The target is a DUF2250 domain-containing protein from unclassified Acidobacteriota.

Target sequence: MAGRTDADASLKHDLRRGEIIWVLKQDYPHLVTFRHLQLALRDRNIPVARRDLESYLSYLEEGGYIRCESHYDDQEAQNRILAAALTAKGLLLLDKKLTDPGVRF

Starting antibody Fv, with heavy (H:) and light (L:) chains each numbered sequentially: VH: QVQLVQSGAEVKKPGSSVKVSCKASGYNFDKHAISWVRQAPGQGLEWIGGIGVNYGIINYNAKFQGRVTITVDKSTTTAYMELSSLRSEDTAVYFCARGTRRSTASALQVWGQGTTVTVSS VL: DIQMTQSPSSLSASVGDRVTITCKASQSIGSALAWYQQKPGKAPKFLIYAASKRASGVPDRFSGSGSGTDFTLTISSLQPEDFATYFCQQYDEDPVTFGQGTKLEIK

The two are predicted to dock like this:
Amino acid sequence: MAGRTDADASLKHDLRRGEIIWVLKQDYPHLVTFRHLQLALRDRNIPVARRDLESYLSYLEEGGYIRCESHYDDQEAQNRILAAALTAKGLLLLDKKLTDPGVRF
Amino acid sequence: QVQLVQSGAEVKKPGSSVKVSCKASGYNFDKHAISWVRQAPGQGLEWIGGIGVNYGIINYNAKFQGRVTITVDKSTTTAYMELSSLRSEDTAVYFCARGTRRSTASALQVWGQGTTVTVSS
Amino acid sequence: DIQMTQSPSSLSASVGDRVTITCKASQSIGSALAWYQQKPGKAPKFLIYAASKRASGVPDRFSGSGSGTDFTLTISSLQPEDFATYFCQQYDEDPVTFGQGTKLEIK
């Protein structure tokens, strides 16, 4: 059913954002490269396309749970995420002292 | 060229509200937070709050919680800050600023020209 | 909230002087520290970020250093156009907070 399919897709993305936080926790508070993060997720049987990983990281960055290092050109026509690090606020999600409906563990 | 253009000066009576606009151009509006900062005459800079534009995640300075509302209109790439229950101590120049990050925990890279709000009876 | 304390509150210096302004955070902020220059009647100008990186178009005479809690802004050879108030800002966590400012007067 369309509603179940949408709920399943939403849950998948929420769980993947949680997995990203878990992977980044292993190197807290240090940066993990985008490629290293892709590889770490693949090793956990979560192969994520670049576009989807960028979307997940954008959500987490906007929430302040991660900090990203990005490449900008001077015109900001293109940027890409080069690396990410978990923040202290992001640790609070793992410790269940904060909740976000877009992040599940 | 990255630019933030704010609405014009306002003179308000105590107890009223003011809504300041901030029109952004020259960059991908979704990629950067917008923050609001004020400066009373002869005083330093005070962060009011900010918004992560893409997902609409808002953080307010607790000093203004309950009196301030920050919004964005993505279709016009415009941010708004509304301050209610105005007092004379709210007399200040109000700036919008674009953050270096998507998060409101951000350095403030580009500033609007400022909007003077004067609260007097 | 993270309190930012600038020192000195004001200073007078001559063209050509080396000027140092300090900023102390009430807790470690890593390198999440920015500096701004503000002239009367104008918006702040983005000067330094990540404690030590110059923003685009900022002259080499401006440099930043520090990490953790203690940060400095140095102007190596003061120019007449550097007369302004300077602010530090932490952006490690919300609410982002500013130092009280340092007014630099040229004698």
């Amino acid at each position: 059913m369309a509603g179940r399919t949408d709920a399943d897709a939403s849950l998948k993305h929420d769980l993947r954002r949680g997995e990203i936080i878990w992977v980044l926790k292993q190197d807290y508070p240090h940066l993990v490269t985008f490629r290293h993060l892709q590889l770490a997720l693949r090793d956990r049987n979560i192969p994520v396309a670049r576009r989807d990983l960028e979307s997940y990281l954008s959500y987490l960055e906007e929430g302040g749970y991660i900090r990203c290092e990005s490449h900008y050109d001077d015109q900001e026509a293109q940027n890409r995420i080069l690396a990410a690090a978990l923040t202290a606020k992001g640790l609070l999600l793992l410790d269940k002292k904060l909740t976000d409906p877009g992040v599940r563990f | 060229q990255v630019q933030l253009v704010q609405s014009g000066a306002e003179v308000k009576k105590p107890g009223s509200s003011v809504k300041v606009s901030c029109k952004a151009s020259g960059y991908n509006f979704d990629k950067h937070a917008i923050s609001w900062v004020r400066q009373a005459p002869g005083q330093g800079l005070e962060w009011i709050g900010g918004i992560g534009v893409n997902y609409g995640i808002i953080n307010y300075n607790a000093k203004f919680q309950g009196r301030v509302t920050i919004t964005v209109d993505k279709s016009t790439t415009t941010a708004y800050m509304e301050l209610s229950s105005l007092r004379s101590e709210d007399t200040a120049v109000y700036f919008c600023a674009r953050g270096t990050r998507r998060s409101t925990a951000s350095a403030l890279q580009v500033w609007g020209q400022g909007t003077t709000v004067t609260v007097s009876s | 909230d993270i309190q930012m304390t600038q020192s000195p509150s004001s200073l007078s210096a001559s063209v050509g002087d080396r000027v140092t302004i300090t900023c102390k955070a009430s807790q470690s902020i890593g390198s999440a520290l920015a500096w701004y220059q503000q002239k009367p009647g104008k918006a702040p100008k983005f000067l330094i970020y990540a404690a030590s990186k110059r923003a685009s178009g900022v002259p080499d005479r401006f440099s930043g250093s520090g990490s953790g809690t203690d940060f400095t802004l140095t102007i190596s050879s003061l120019q007449p156009e550097d007369f302004a108030t300077y602010f530090c800002q932490q952006y490690d966590e919300d609410p982002v907070t500013f130092g009280q400012g340092t007014k630099l007067e040229i004698k």

All structures and effects on binding described here are computed predictions, not laboratory measurements.

Round 1 mutates N to K at position H:54 and Y to R at position H:55, both in CDR-H2. The variant is inferior by the score, so the starting design remains the incumbent. Both original residues hydrogen-bond through their backbones to target E62, and H:Y55 also lies against target S58, Y59 and E62. Positive charges might seem suited to a glutamate, yet no reliable binding position is predicted.

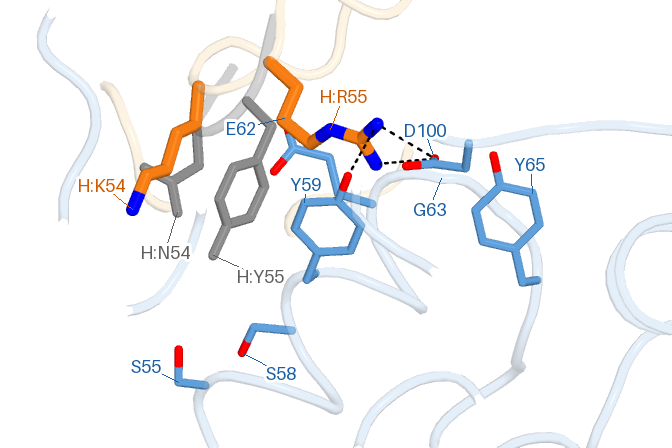
N to K at H:54 and Y to R at H:55, with old side chains gray, new ones orange, and target residues including Y59 and E62 blue. These views use one predicted model apiece and draw its polar contacts as dashes; the text follows the consensus of the predictions, so the two can differ.

Round 2 pairs Y to H at position H:55 with R to K at position H:101, in CDR-H3. By the score, this is far inferior. Histidine offers target Y59 a smaller, more polar ring, while lysine retains the positive charge that sat near target R67. The variant cannot be placed with confidence, so lost packing is only a possible cause.

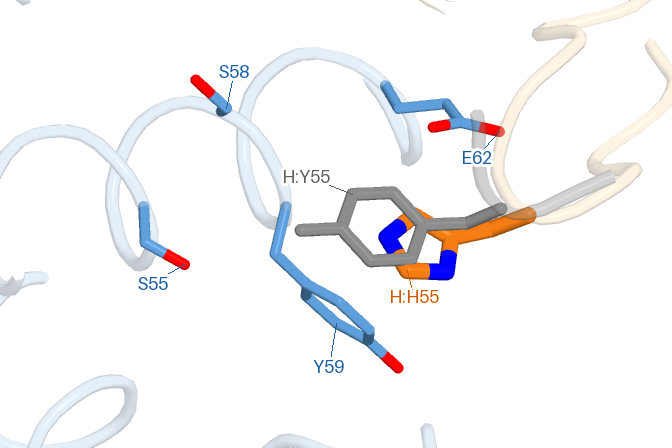
Y to H at H:55, beside target S58, Y59 and E62.

Round 3 brings T to M at position H:100, in CDR-H3, and A to Y at position L:32, in CDR-L1. The pair is superior by the score and is carried forward. L:Y32 rests against target R67, where alanine had no stable contact, and L:D92 gains a salt bridge and a backbone hydrogen bond to that arginine. Neither residue at H:100 touches the target consistently. The contacts point to the tyrosine's greater reach, but its contribution is not isolated.

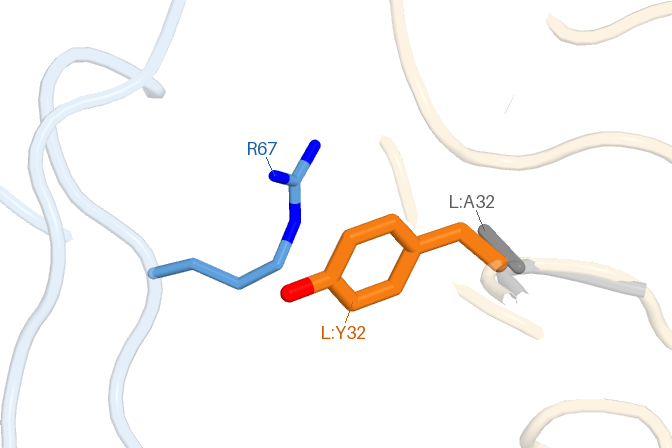
A to Y at L:32, with target R67.

In round 4, Y to D at position H:55 accompanies D to I at position L:92, in CDR-L3. The result is far inferior to the incumbent by the score. Its docking is uncertain, but chemistry suggests two costs: aspartate puts a negative charge near target E62 in place of a packing ring, and isoleucine cannot form the salt bridge to target R67.

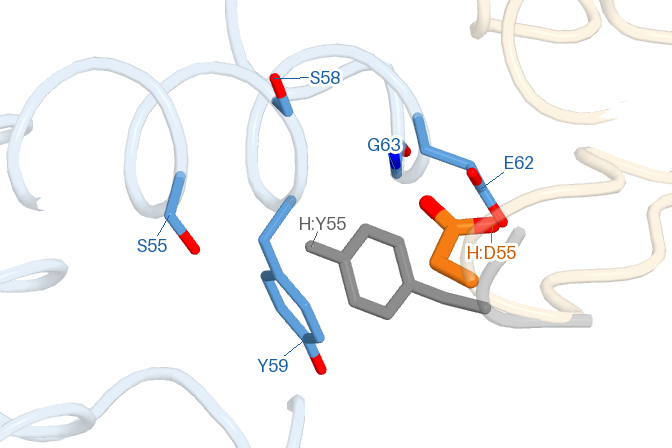
Y to D at H:55, overlaid on the earlier design's pose near target Y59 and E62.

Round 5 tries Y to N at position H:55 and G to H at position H:56, which proves far inferior by the score. In the incumbent, both backbones hydrogen-bond to target E62. No dependable complex emerges for the variant. Asparagine lacks the ring that meets target Y59, and replacing a flexible glycine may distort the loop.

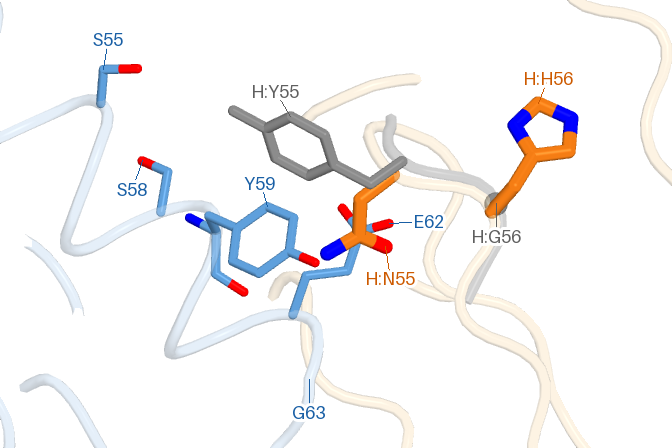
Y to N at H:55 and G to H at H:56, superimposed on the earlier pose by target Y59, E62 and G63.

Round 6 makes one mutation in CDR-H1, N to Y at position H:28. Superior by the score, it becomes the incumbent. Asparagine only grazes target A77, whereas tyrosine spreads across the target loop at Q75, E76 and A77. Nearby, H:Y27 now meets target D74, and H:K31 hydrogen-bonds to the backbone of target D73 and E76. The broad ring plausibly helps seat one loop against the other.

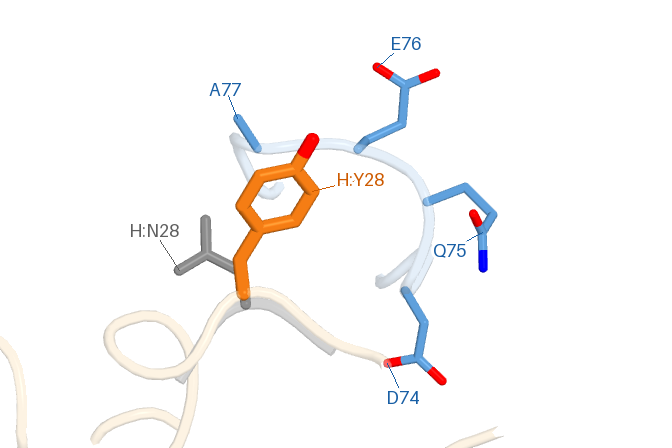
N to Y at H:28, alongside target D74 through A77.

Round 7 changes S to K at position H:103, in CDR-H3, and the design is far inferior by the score. The serine lightly brushes target E61, E62 and G64. Despite those acidic neighbors, lysine leaves the antibody without a trustworthy placement, perhaps because there is too little room for a long side chain.

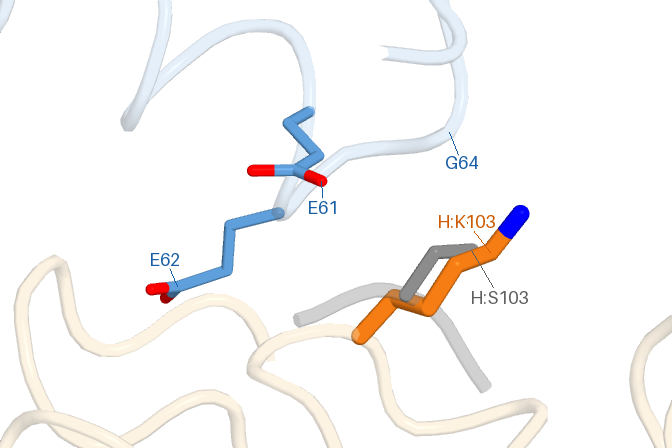
S to K at H:103, near target E61, E62 and G64.

Round 8 combines R to K at position H:101 with Y to F at position L:32. The score rates it far inferior. Both incumbent residues press against target R67, the arginine despite sharing its charge. Flat guanidinium groups can stack, which lysine cannot mimic, and phenylalanine lacks tyrosine's hydroxyl. Either loss could matter, but the modelled complex is too uncertain to tell.

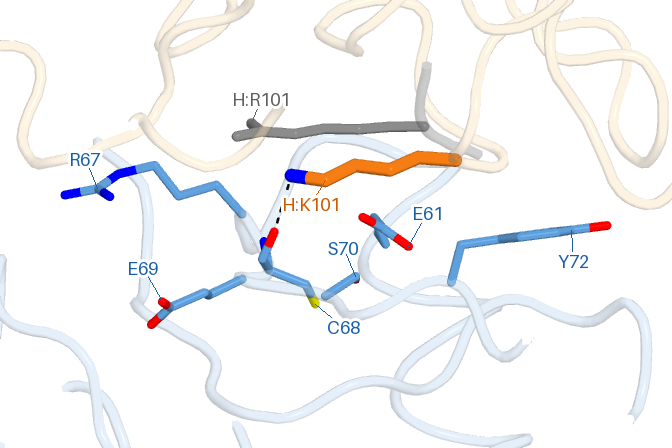
R to K at H:101, with target residues including E61, R67 and E69.

For round 9, the mutations are G to R at position H:52, in CDR-H2, and M to L at position H:100. Together they are far inferior by the score. The original residues make only glancing contact, with target E62 and Y72 respectively. An arginine may not fit where glycine sits, although there is no reliable structure to confirm crowding.

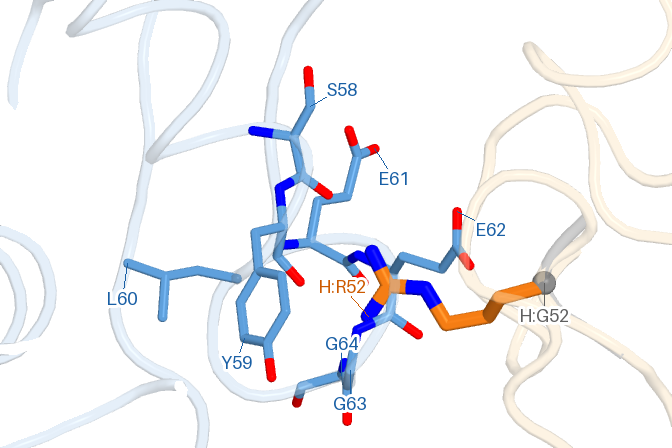
G to R at H:52, laid onto the earlier pose beside target S58 through G64.

Round 10 joins Y to R at position H:55 to M to L at position H:100, and also comes out far inferior by the score. The variant gives up the ring that lies on target Y59 and E62, and its binding position is unresolved. Methionine's contact with target Y72 is slight, but leucine could share the blame.

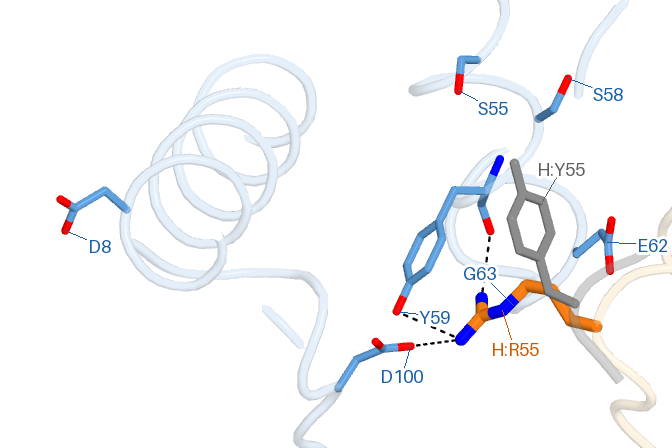
Y to R at H:55, among target residues including Y59, E62 and D100.

Round 11 introduces I to R at position H:57, in CDR-H2, and Y to Q at position L:32. This design is superior by the score and takes over as incumbent. H:R57 keeps isoleucine's packing against target E62 and G63, adding hydrogen bonds to target Y59 and Y65 and a salt bridge to target D100. L:Q32 still leans on target R67, though L:D92 loses its backbone hydrogen bond there. H:M100 now settles against target Y72, and H:R102 hydrogen-bonds to target S58. Arginine's long stem and charged tip offer a likely explanation, but neither mutation is tested alone.

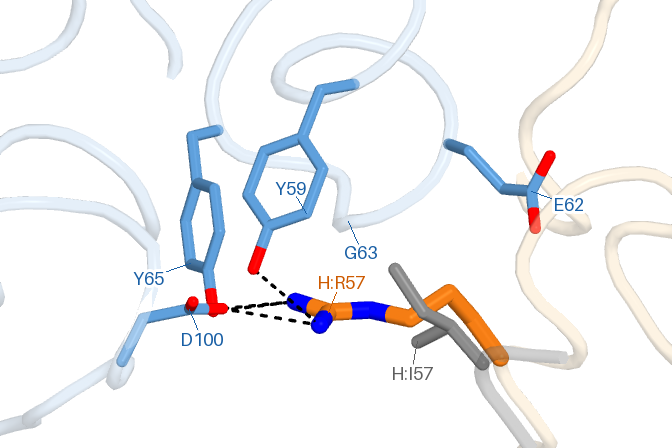
I to R at H:57, with target Y59, E62, G63, Y65 and D100.

Round 12 mutates Y to R at position H:55 and R to V at position H:57. By the score, the combination is far inferior. The antibody shifts, and H:R55 takes up the salt bridge to target D100 and hydrogen-bonds to target Y59. Valine only skims target E62, losing the contacts with target G63 and Y65. Supplying the charge from another position apparently cannot replace the incumbent's arrangement.

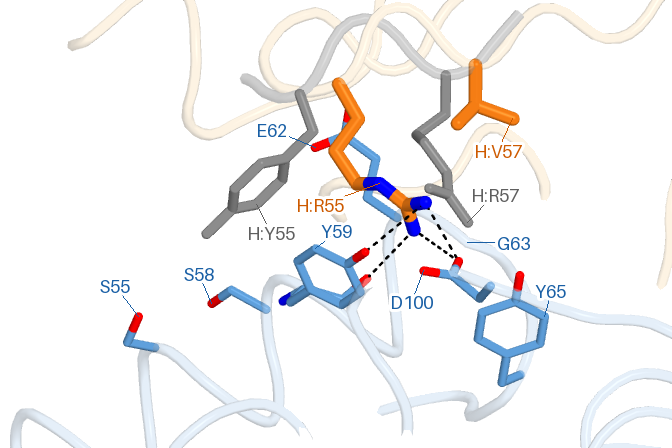
Y to R at H:55 and R to V at H:57, near target Y59, E62, Y65 and D100.

Round 13 couples Y to H at position H:55 with S to K at position H:103, giving a variant far inferior by the score. In the incumbent, H:Y55 contacts target Y59 and E62, while H:S103 fits against target E61. As in the earlier rounds containing either mutation, the prediction settles on no convincing complex.

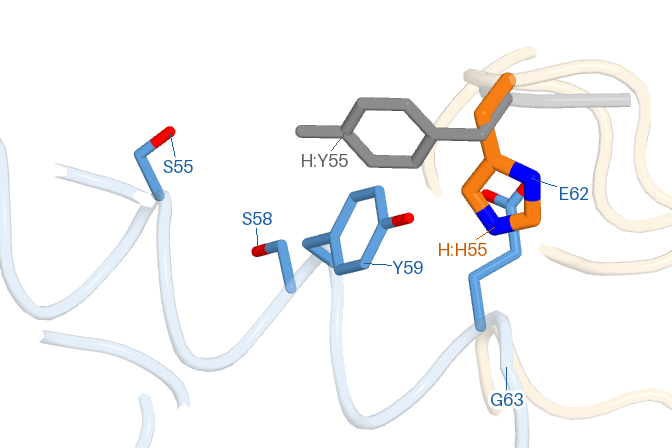
Y to H at H:55, placed on the earlier pose with target S58, Y59 and E62.

Round 14 tests Y to W at position H:55 alone. It is inferior by the score. Tryptophan preserves the contacts with target Y59 and E62 and adds target S58, so the local packing does not explain the result. Farther away, H:K31 loses its hold on target D73, E76 and A77, suggesting that a bulkier ring here has a cost across the interface.

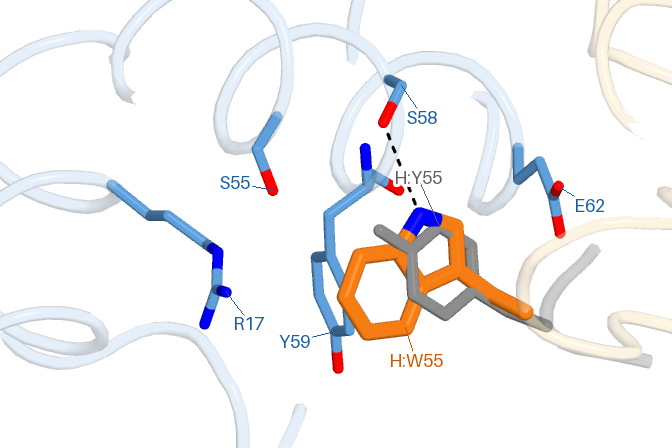
Y to W at H:55, next to target S58, Y59 and E62.

Round 15 alters CDR-H3 with R to I at position H:98 and R to S at position H:102. The score marks it as far inferior. Isoleucine forfeits the salt bridge to target D74. Serine hydrogen-bonds to target E61 but lacks arginine's spread over target S58, E61 and E62. The antibody moves, and although H:R101 gains a salt bridge to target E61, H:V2 and H:Y27 leave target D74 and H:K31 loses its bond to target D73.

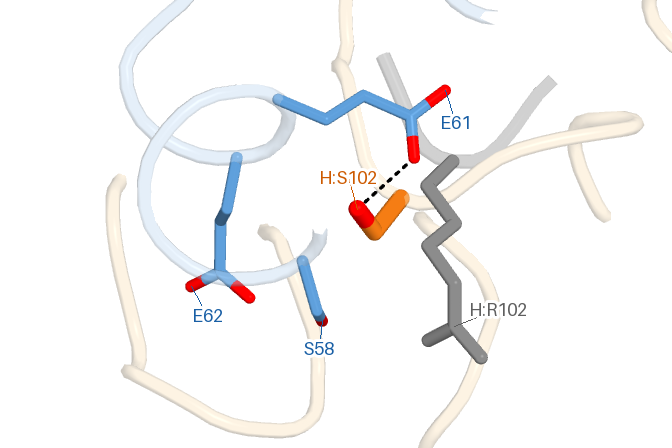
R to S at H:102, with target S58, E61 and E62.

The best design overall comes from round 11 and carries H:Y28, H:R57, H:M100 and L:Q32. It is far superior to the start by the score, with a confidently predicted interface.

Its sequence: VH: QVQLVQSGAEVKKPGSSVKVSCKASGYYFDKHAISWVRQAPGQGLEWIGGIGVNYGRINYNAKFQGRVTITVDKSTTTAYMELSSLRSEDTAVYFCARGMRRSTASALQVWGQGTTVTVSS VL: DIQMTQSPSSLSASVGDRVTITCKASQSIGSQLAWYQQKPGKAPKFLIYAASKRASGVPDRFSGSGSGTDFTLTISSLQPEDFATYFCQQYDEDPVTFGQGTKLEIK

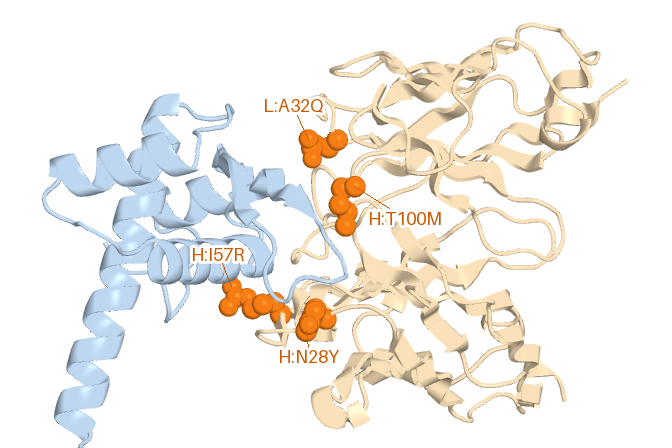
The whole final complex, with the target pale blue, the binder pale orange and side chains that differ from the start as orange spheres.

Against this target, the predictions favor a CDR-H2 whose backbone at H:54 to H:56 hydrogen-bonds to target E62, with tyrosine at H:55 against target Y59 and arginine at H:57 reaching target Y65 and D100. Alongside, they favor a long arginine at H:102 and a small serine at H:103 by target E61.

For target Y72 to N79, the preferred design supplies an aromatic ring at H:28, a hydrogen-bonding lysine at H:31, methionine at H:100 and a positive charge at H:98 for target D74. Target R67 receives an acidic partner at L:92 and packing from L:Q32 and H:R101. Many of these preferences rest on paired mutations and remain tentative.

The predictions argue against replacing H:Y55, adding bulk at H:52, H:56 or H:103, and removing the CDR-H3 arginines. Nearby acidic residues alone do not justify adding a positive charge, which appears useful only where the side chain fits and existing packing survives.